Designing a minibinder against a thioredoxin-like protein

The target was a thioredoxin-like fold domain-containing protein from Sphingobacterium, or possibly one domain of it.

Target sequence: MNNGSLYKVVVCAYVMLSLSVEAQLKPVPVQDITDSVQINGKPVVVLISTADCGYCYMQQKQLQNSPDILQLMTKFNYATLDAGTKENILFNKQRYRYKAQEHVHELAEYLGRDEKGRLSYPCWIVLNNKYDIIFRYQGLLAPSELNKILEKSVEIN

Starting binder sequence (84 residues): VTVPVDTDPADDDADDDAPFSVSLDVDADEAVELILDRAEELRGYLVPYLKSDGTLDVFLLDSDNELMGRARFDPDGDATFELV

Predicted starting complex, target first:
């Protein structure tokens, strides 16, 4: 066995250690949120997006590059919701459906639409473990702003 | 589907509310030069996103992960370069 084999073992171990240290932001399927909250009692964060949203994609990349956010998000049931999804969704014991004429899912409207009836993407929603909406914002959140909101939301839960 | 229908469709701007204060109409070659030069200045990074209509958005984030700009390329070679 020579230096090439030892180097491969060392590099492989280094890569494995790096992967096991990094928390990846993996959303819970939105249809599984109710069961997850029942099990762990954690609050809920929903990022509402659409299929063709550059800002939504960019925001998710920001989060992935923000270690403090990744760590804080482990204290939540995090889900993404495509506002154009055609699937029926059971959320907090209620069924939500796609509205074909309006091209929007009922759950995205319920969580994200503001007082003026506006819904824009990305949209951030935080719910406590009793499903009260404690934060709603339509637009981009800088990582520092999201950090403050998430810290506060854990304290209030 | 209703491309030439409405002159003021309020529904279409919901996902493109832009934080940008400066916008330049340029050609694609100039937009590439501008976004790459700005990325180097900020030690930032680029996030490309290809939309379904063939438009390519290239977002610029700085080393603190803050959104700083966007180069938007349409399929015909026209572009915009925008800064926060």
């Amino acid at each position: 066995m020579n230096n090439g084999s030892l180097y491969k073992v060392v590099v492989c171990a280094y890569v494995m250690l790096s992967l096991s240290v990094e928390a990846q932001l993996k959303p819970v399927p939105v249809q599984d949120i109710t069961d997850s909250v029942q099990i762990n009692g954690k609050p809920v964060v929903v990022l509402i997006s659409t299929a063709d949203c550059g800002y939504c994609y960019m925001q998710q990349k920001q989060l992935q590059n923000s270690p403090d956010i990744l760590q804080l998000m482990t204290k939540f049931n995090y889900a993404t919701l495509d506002a154009g999804t055609k699937e029926n969704i059971l959320f907090n014991k209620q069924r939500y459906r796609y509205k074909a004429q309006e091209h929007v899912h009922e759950l995205a409207e319920y969580l994200g639409r503001d007082e003026k009836g506006r819904l824009s993407y990305p949209c951030w929603i935080v719910l406590n473990n009793k499903y009260d909406i404690i934060f709603r914002y339509q637009g981009l959140l800088a990582p520092s702003e999201l950090n403050k909101i998430l810290e506060k939301s854990v304290e209030i839960n | 589907v209703t491309v030439p229908v409405d002159t003021d469709p309020a529904d279409d701007d919901a996902d493109d509310d832009a934080p940008f204060s400066v916008s330049l109409d340029v050609d694609a070659d100039e937009a590439v030069e501008l976004i790459l030069d700005r990325a180097e200045e900020l030690r930032g990074y680029l996030v490309p996103y290809l939309k379904s209509d063939g438009t390519l958005d290239v977002f610029l984030l700085d080393s603190d992960n803050e959104l700083m700009g966007r180069a938007r390329f349409d399929p015909d070679g026209d572009a915009t370069f925008e800064l926060v």

The site comprised a target loop, Ala51 to Cys53, and the adjoining helical surface bearing Gly54, Tyr55, Tyr57, Met58, Lys61, Gln62 and Asn65. The starting binder covered it with Tyr45, Val47, Tyr49, Phe59 and Leu61 from two strands, along with loop residues Pro19, Ser52, Asn65 and Leu67.

Each design was made from, and compared with, the best one so far, called the parent sequence. All structures and effects of mutations were computed predictions rather than measurements.

1. The first design changed aspartate 15 to asparagine, proline 19 to methionine and phenylalanine 59 to valine. Our model estimated that these mutations greatly diminished binding. In the parent, Phe59 lay against target Gly54, Tyr55 and Met58, and Pro19 also met Tyr55; the variant could not be placed reliably. Valine may have been too small to cover this patch, although the three mutations were not separated.

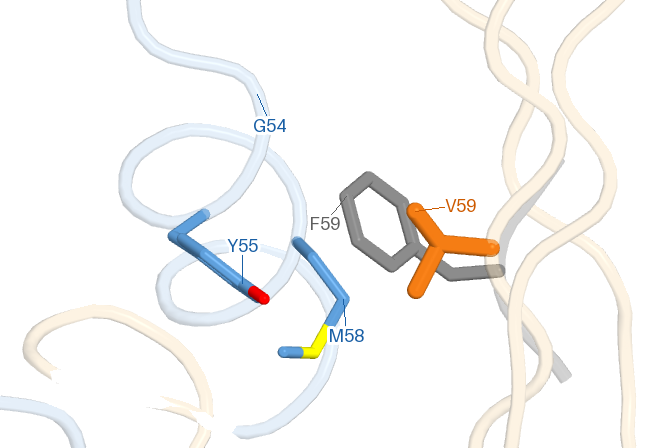
Phenylalanine 59 to valine, with the old side chain gray, the new one orange, and target Gly54, Tyr55 and Met58 blue. Only one of the repeated predictions is pictured each time, with dashes for its possible hydrogen bonds; the discussion ignores those that don't recur across predictions.

2. Against the target, leucine 67 to phenylalanine made for a better predicted binder. Leucine had reached only target Met58, whereas phenylalanine also reached Tyr55 and Leu140, suggesting that the larger ring covered more hydrophobic surface. The binder shifted, and its Asp13 replaced Pro19 against target Tyr55. This design became the parent sequence.

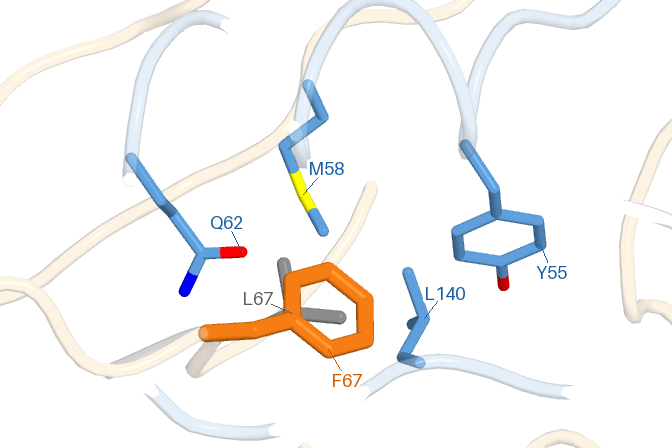
Leucine 67 to phenylalanine, with target Tyr55, Met58, Gln62 and Leu140.

3. With tyrosine 49 to glutamine, the predicted affinity trailed that of the parent sequence by a wide margin. Tyrosine had rested on target Asp52, Cys53, Gly54 and Tyr57 and hydrogen-bonded to the backbone of Ala51 and Cys53. The variant had no dependable pose. Glutamine can form hydrogen bonds but lacks a broad, flat ring, so lost packing was a likely cause.

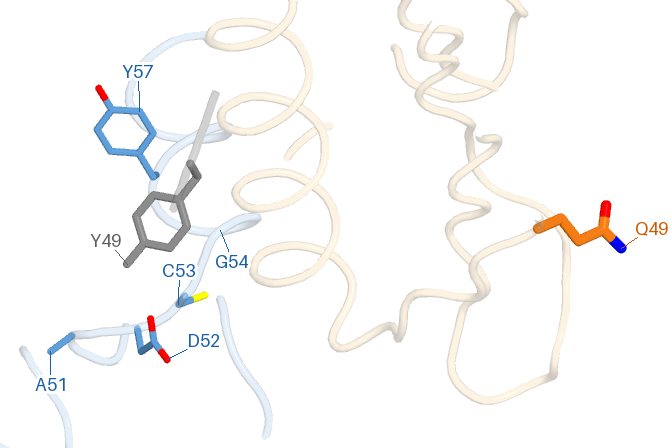
Tyrosine 49 to glutamine, beside target Ala51 to Gly54 and Tyr57.

4. The computed binding call for valine 3 to leucine, aspartate 13 to methionine and phenylalanine 67 to asparagine was a large loss. No convincing complex emerged. Val3 had lacked a stable contact, while Asp13 and Phe67 had both met target Tyr55. Putting a small polar group in place of the ring on target Met58 and Leu140 was a plausible cause, though not an isolated one.

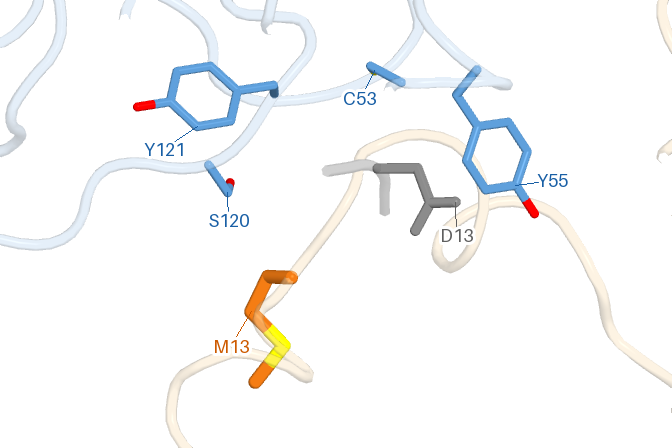
Aspartate 13 to methionine, with target Cys53, Tyr55, Ser120 and Tyr121.

5. For aspartate 12 to tyrosine, valine 22 to arginine and tyrosine 49 to phenylalanine, the model output was improved binding. In a shifted pose, Tyr12 leaned on target Tyr121, Asp13 left target Tyr55, and position 22 still had no lasting partner. Phe49 gave up the hydroxyl's hydrogen bonds but kept the ring's packing, which suggested that the ring mattered more. Credit could not be divided, and all three mutations were carried forward.

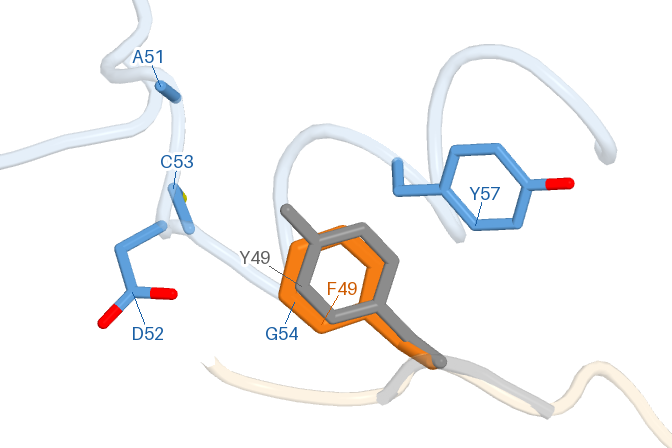
Tyrosine 49 to phenylalanine, beside target Ala51 to Gly54 and Tyr57.

6. This design combined proline 9 to alanine, tyrosine 12 to aspartate, aspartate 17 to asparagine and aspartate 29 to alanine. Our model estimated that binding hardly changed, and the parent was retained. Positions 9, 12 and 29 lost contact with target His103, Tyr121 and Tyr7, respectively, while binder Asp15 settled against target Tyr55. The lost contacts were apparently minor or compensated.

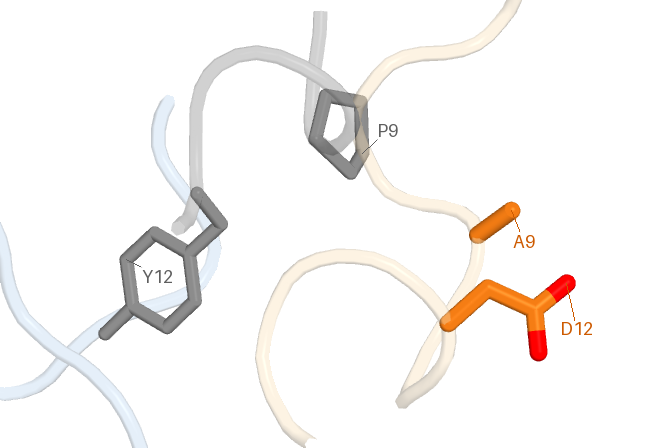
Tyrosine 12 to aspartate and proline 9 to alanine, with no target residue near enough to draw.

7. Alanine 39 to leucine made for an essentially unchanged binder in the prediction and was not kept. This helix position had only grazed target Tyr14, and the larger leucine found no stable partner, so its extra hydrophobic surface probably went unused.

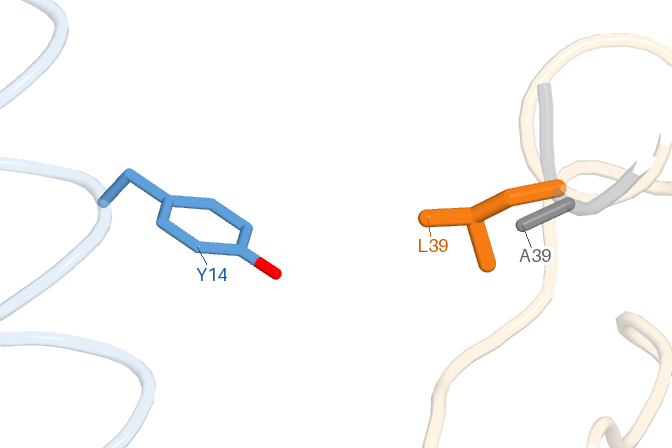
Alanine 39 to leucine, with target Tyr14.

8. The expected affinity conferred by aspartate 17 to glutamate, alanine 18 to phenylalanine, proline 48 to valine and valine 58 to threonine fell far below that of the parent sequence. Pro48 had contacted target Val15, Val58 had brushed target Val11, and the two loop residues had no regular partners. These sparse contacts did not explain why the variant lacked a reliable pose.

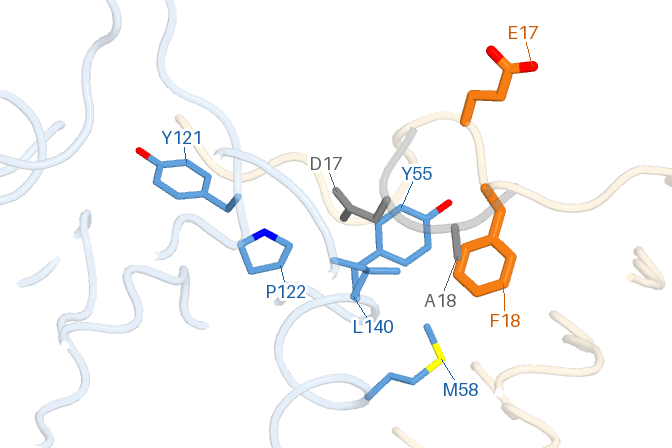
Alanine 18 to phenylalanine and aspartate 17 to glutamate, with target Tyr55, Met58, Tyr121, Pro122 and Leu140.

9. The computed binding call for phenylalanine 73 to isoleucine was no appreciable change, so the parent stood. Neither side chain at this position in the fourth strand engaged the target consistently, which probably explained why this ring was dispensable.

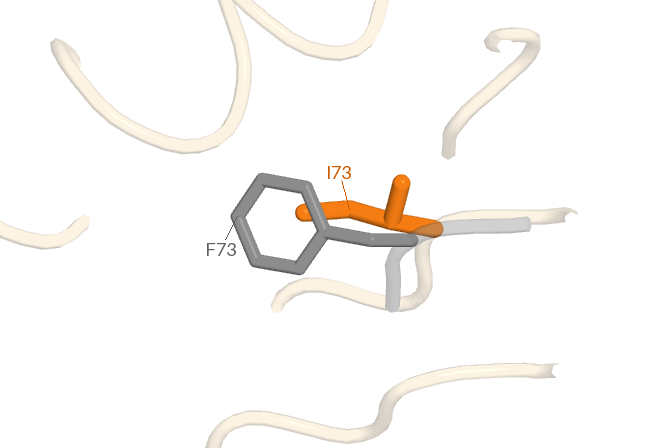
Phenylalanine 73 to isoleucine, with no target residue close enough to show.

10. For proline 9 to isoleucine, tyrosine 12 to proline and phenylalanine 59 to arginine, the model output was severely impaired binding. Pro9 and Tyr12 had met target His103 and Tyr121, and the variant had no trustworthy placement. Design 6 had shed those contacts harmlessly, so suspicion fell on the charged arginine facing target Gly54, Tyr55 and Met58, although the new proline might also have distorted its loop.

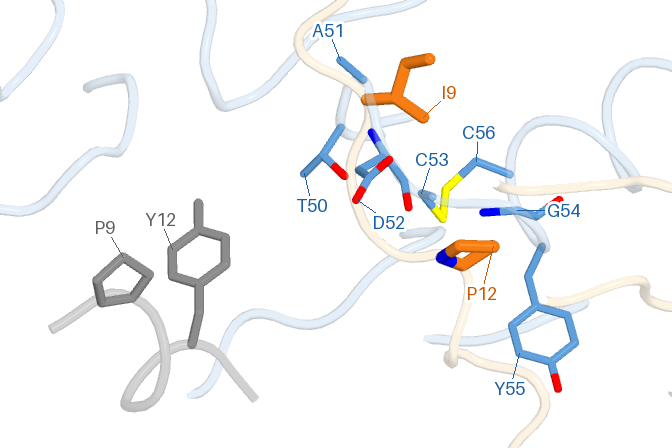
Proline 9 to isoleucine and tyrosine 12 to proline, with target Thr50 through Cys56.

11. Next came tyrosine 12 to lysine, alanine 28 to tyrosine, proline 48 to serine and lysine 51 to arginine. Our model estimated that binding stayed about the same, and none was kept. Packing against target Tyr121, Tyr7 and Val15 faded, as did the hydrogen bond from Lys51 to the backbone of target Asp52. Perhaps in compensation, binder Asp13 met target Cys53, and binder Ala14 formed a backbone hydrogen bond with target Tyr121.

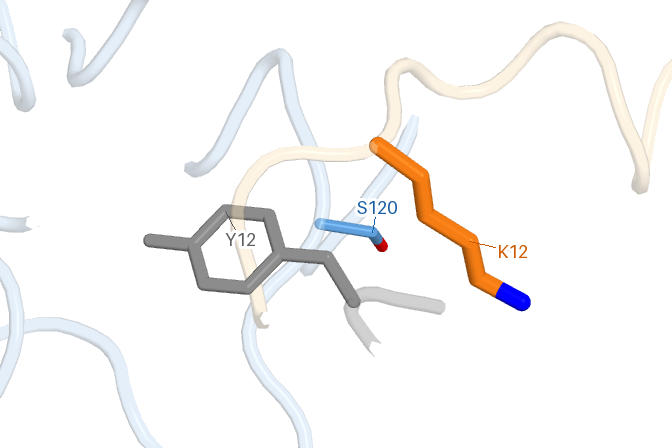
Tyrosine 12 to lysine, with target Ser120.

12. Together, tyrosine 12 to methionine, alanine 18 to tryptophan and alanine 39 to glutamate made for a much worse predicted binder. Tyr12 had rested on target Tyr121, while the alanines had made little or no contact. As in design 8, a bulky aromatic at position 18 coincided with the absence of a credible pose. That loop may have lacked room, but neither design tested the position alone.

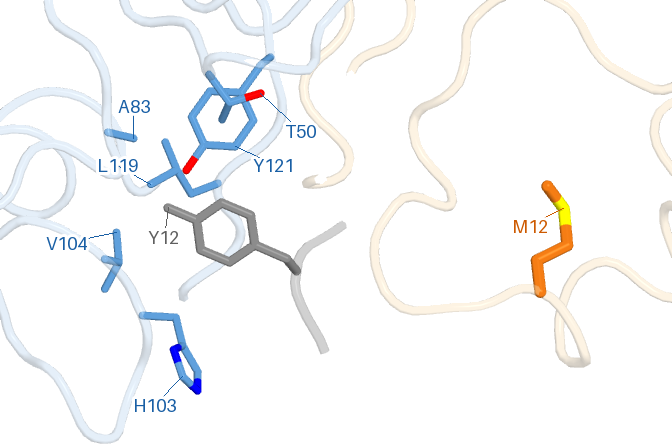
Tyrosine 12 to methionine, with target residues including His103, Leu119 and Tyr121.

13. The modelled affinity conferred by proline 9 to tyrosine roughly equalled that of the parent sequence, which was retained. Proline had packed against target His103, whereas tyrosine only skimmed Thr50, His103 and Tyr121. The backbone hydrogen bond between binder Ala14 and target Tyr121 appeared again, without evident net benefit.

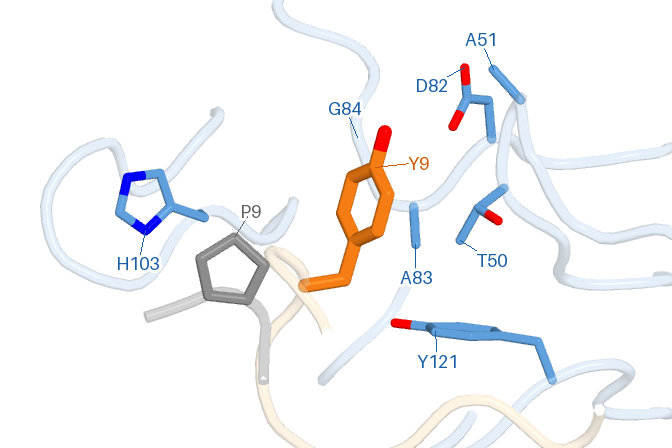
Proline 9 to tyrosine, with target residues including Thr50, His103 and Tyr121.

14. For valine 32 to isoleucine, the predicted binding call was essentially no change, and the mutation was dropped. The binder shifted and this helix position lost its contact with target Tyr7, again suggesting that contacts outside the main site counted for little.

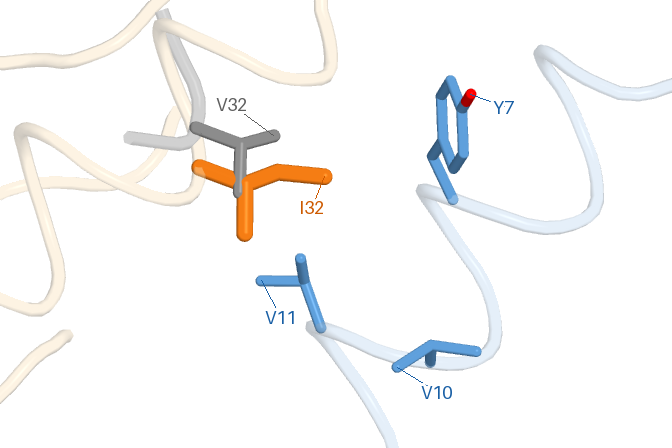
Valine 32 to isoleucine, with target Tyr7, Val10 and Val11.

15. The model output for leucine 36 to isoleucine, leucine 56 to histidine and phenylalanine 59 to tyrosine was greatly impaired binding. Leu36 had touched target Tyr14, Leu56 had no persistent target contact, and the variant could not be positioned with confidence. The patch at target Gly54, Tyr55 and Met58 may not have accommodated even an added hydroxyl at position 59, though His56 could instead have disturbed the binder's fold.

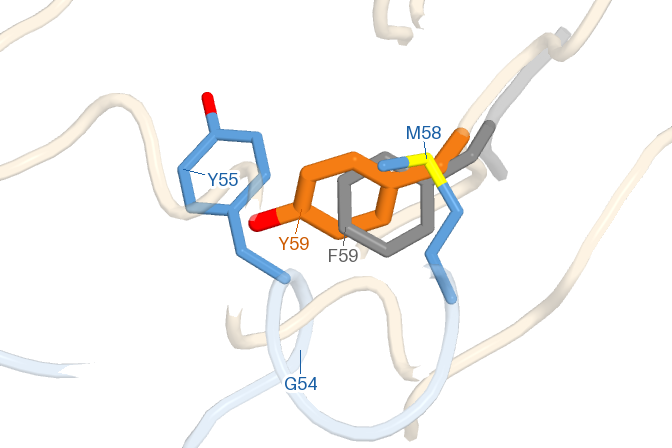
Phenylalanine 59 to tyrosine, with target Gly54, Tyr55 and Met58.

16. The predicted affinity conferred by tyrosine 12 to aspartate, valine 32 to leucine, tyrosine 45 to glutamate and lysine 51 to arginine exceeded that of the parent sequence. Glu45 preserved a hydrogen bond to target Asn65 and added a salt bridge to target Lys61, while the other three positions loosened or lost their contacts. As the pose shifted, binder Asn65 traded a hydrogen bond to target Ser66 for one to target Asn65. The new charge pair was a plausible contributor but was not tested alone. All four mutations were kept.

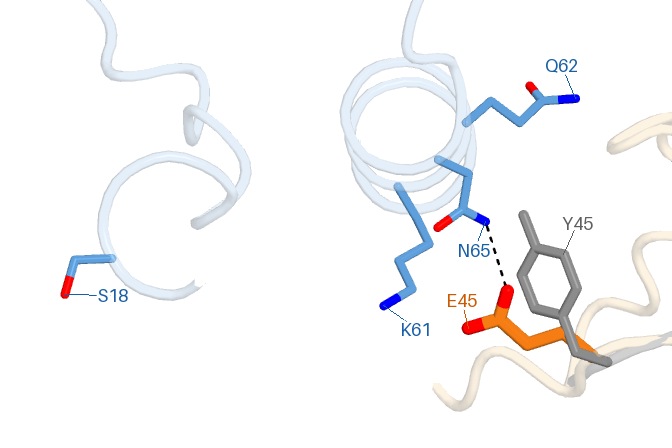
Tyrosine 45 to glutamate, with target Ser18, Lys61, Gln62 and Asn65.

Design 16 was the best overall, with a confidently modelled interface and far better predicted binding than the start. It carried Arg22, Leu32, Glu45, Phe49, Arg51 and Phe67, while position 12 had returned to aspartate.

Final binder sequence: VTVPVDTDPADDDADDDAPFSRSLDVDADEALELILDRAEELRGELVPFLRSDGTLDVFLLDSDNEFMGRARFDPDGDATFELV

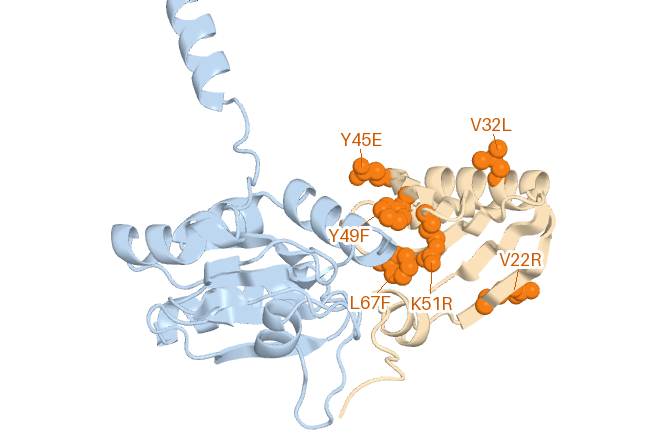
The final complex, with the target pale blue, the binder pale orange, and side chains that differ from the start as orange spheres.

The predictions favored three phenylalanines at the heart of the interface: Phe49 against target Asp52 to Gly54 and Tyr57, Phe59 against Gly54, Tyr55 and Met58, and Phe67 against Tyr55, Met58 and Leu140. Single mutations supported a ring at position 49, where tyrosine also served, and at position 67. The case for Phe59 rested on combined mutations. Beside the rings, hydrophobic Val47 packed against target Tyr57 and Lys61, and Leu61 against target Met58 and Gln62.

Around this core, the favored design offered polar partners: an acidic Glu45 for target Lys61, Ser52 for target Asp52, Asn65 for target Gln62 and Asn65, and Arg70 for target Tyr55. Single changes at binder positions 9, 32, 39 and 73 brought no predicted benefit. The predictions argued against replacing the central rings with small or polar side chains and, more tentatively, against tyrosine at position 59 or a bulky aromatic at position 18.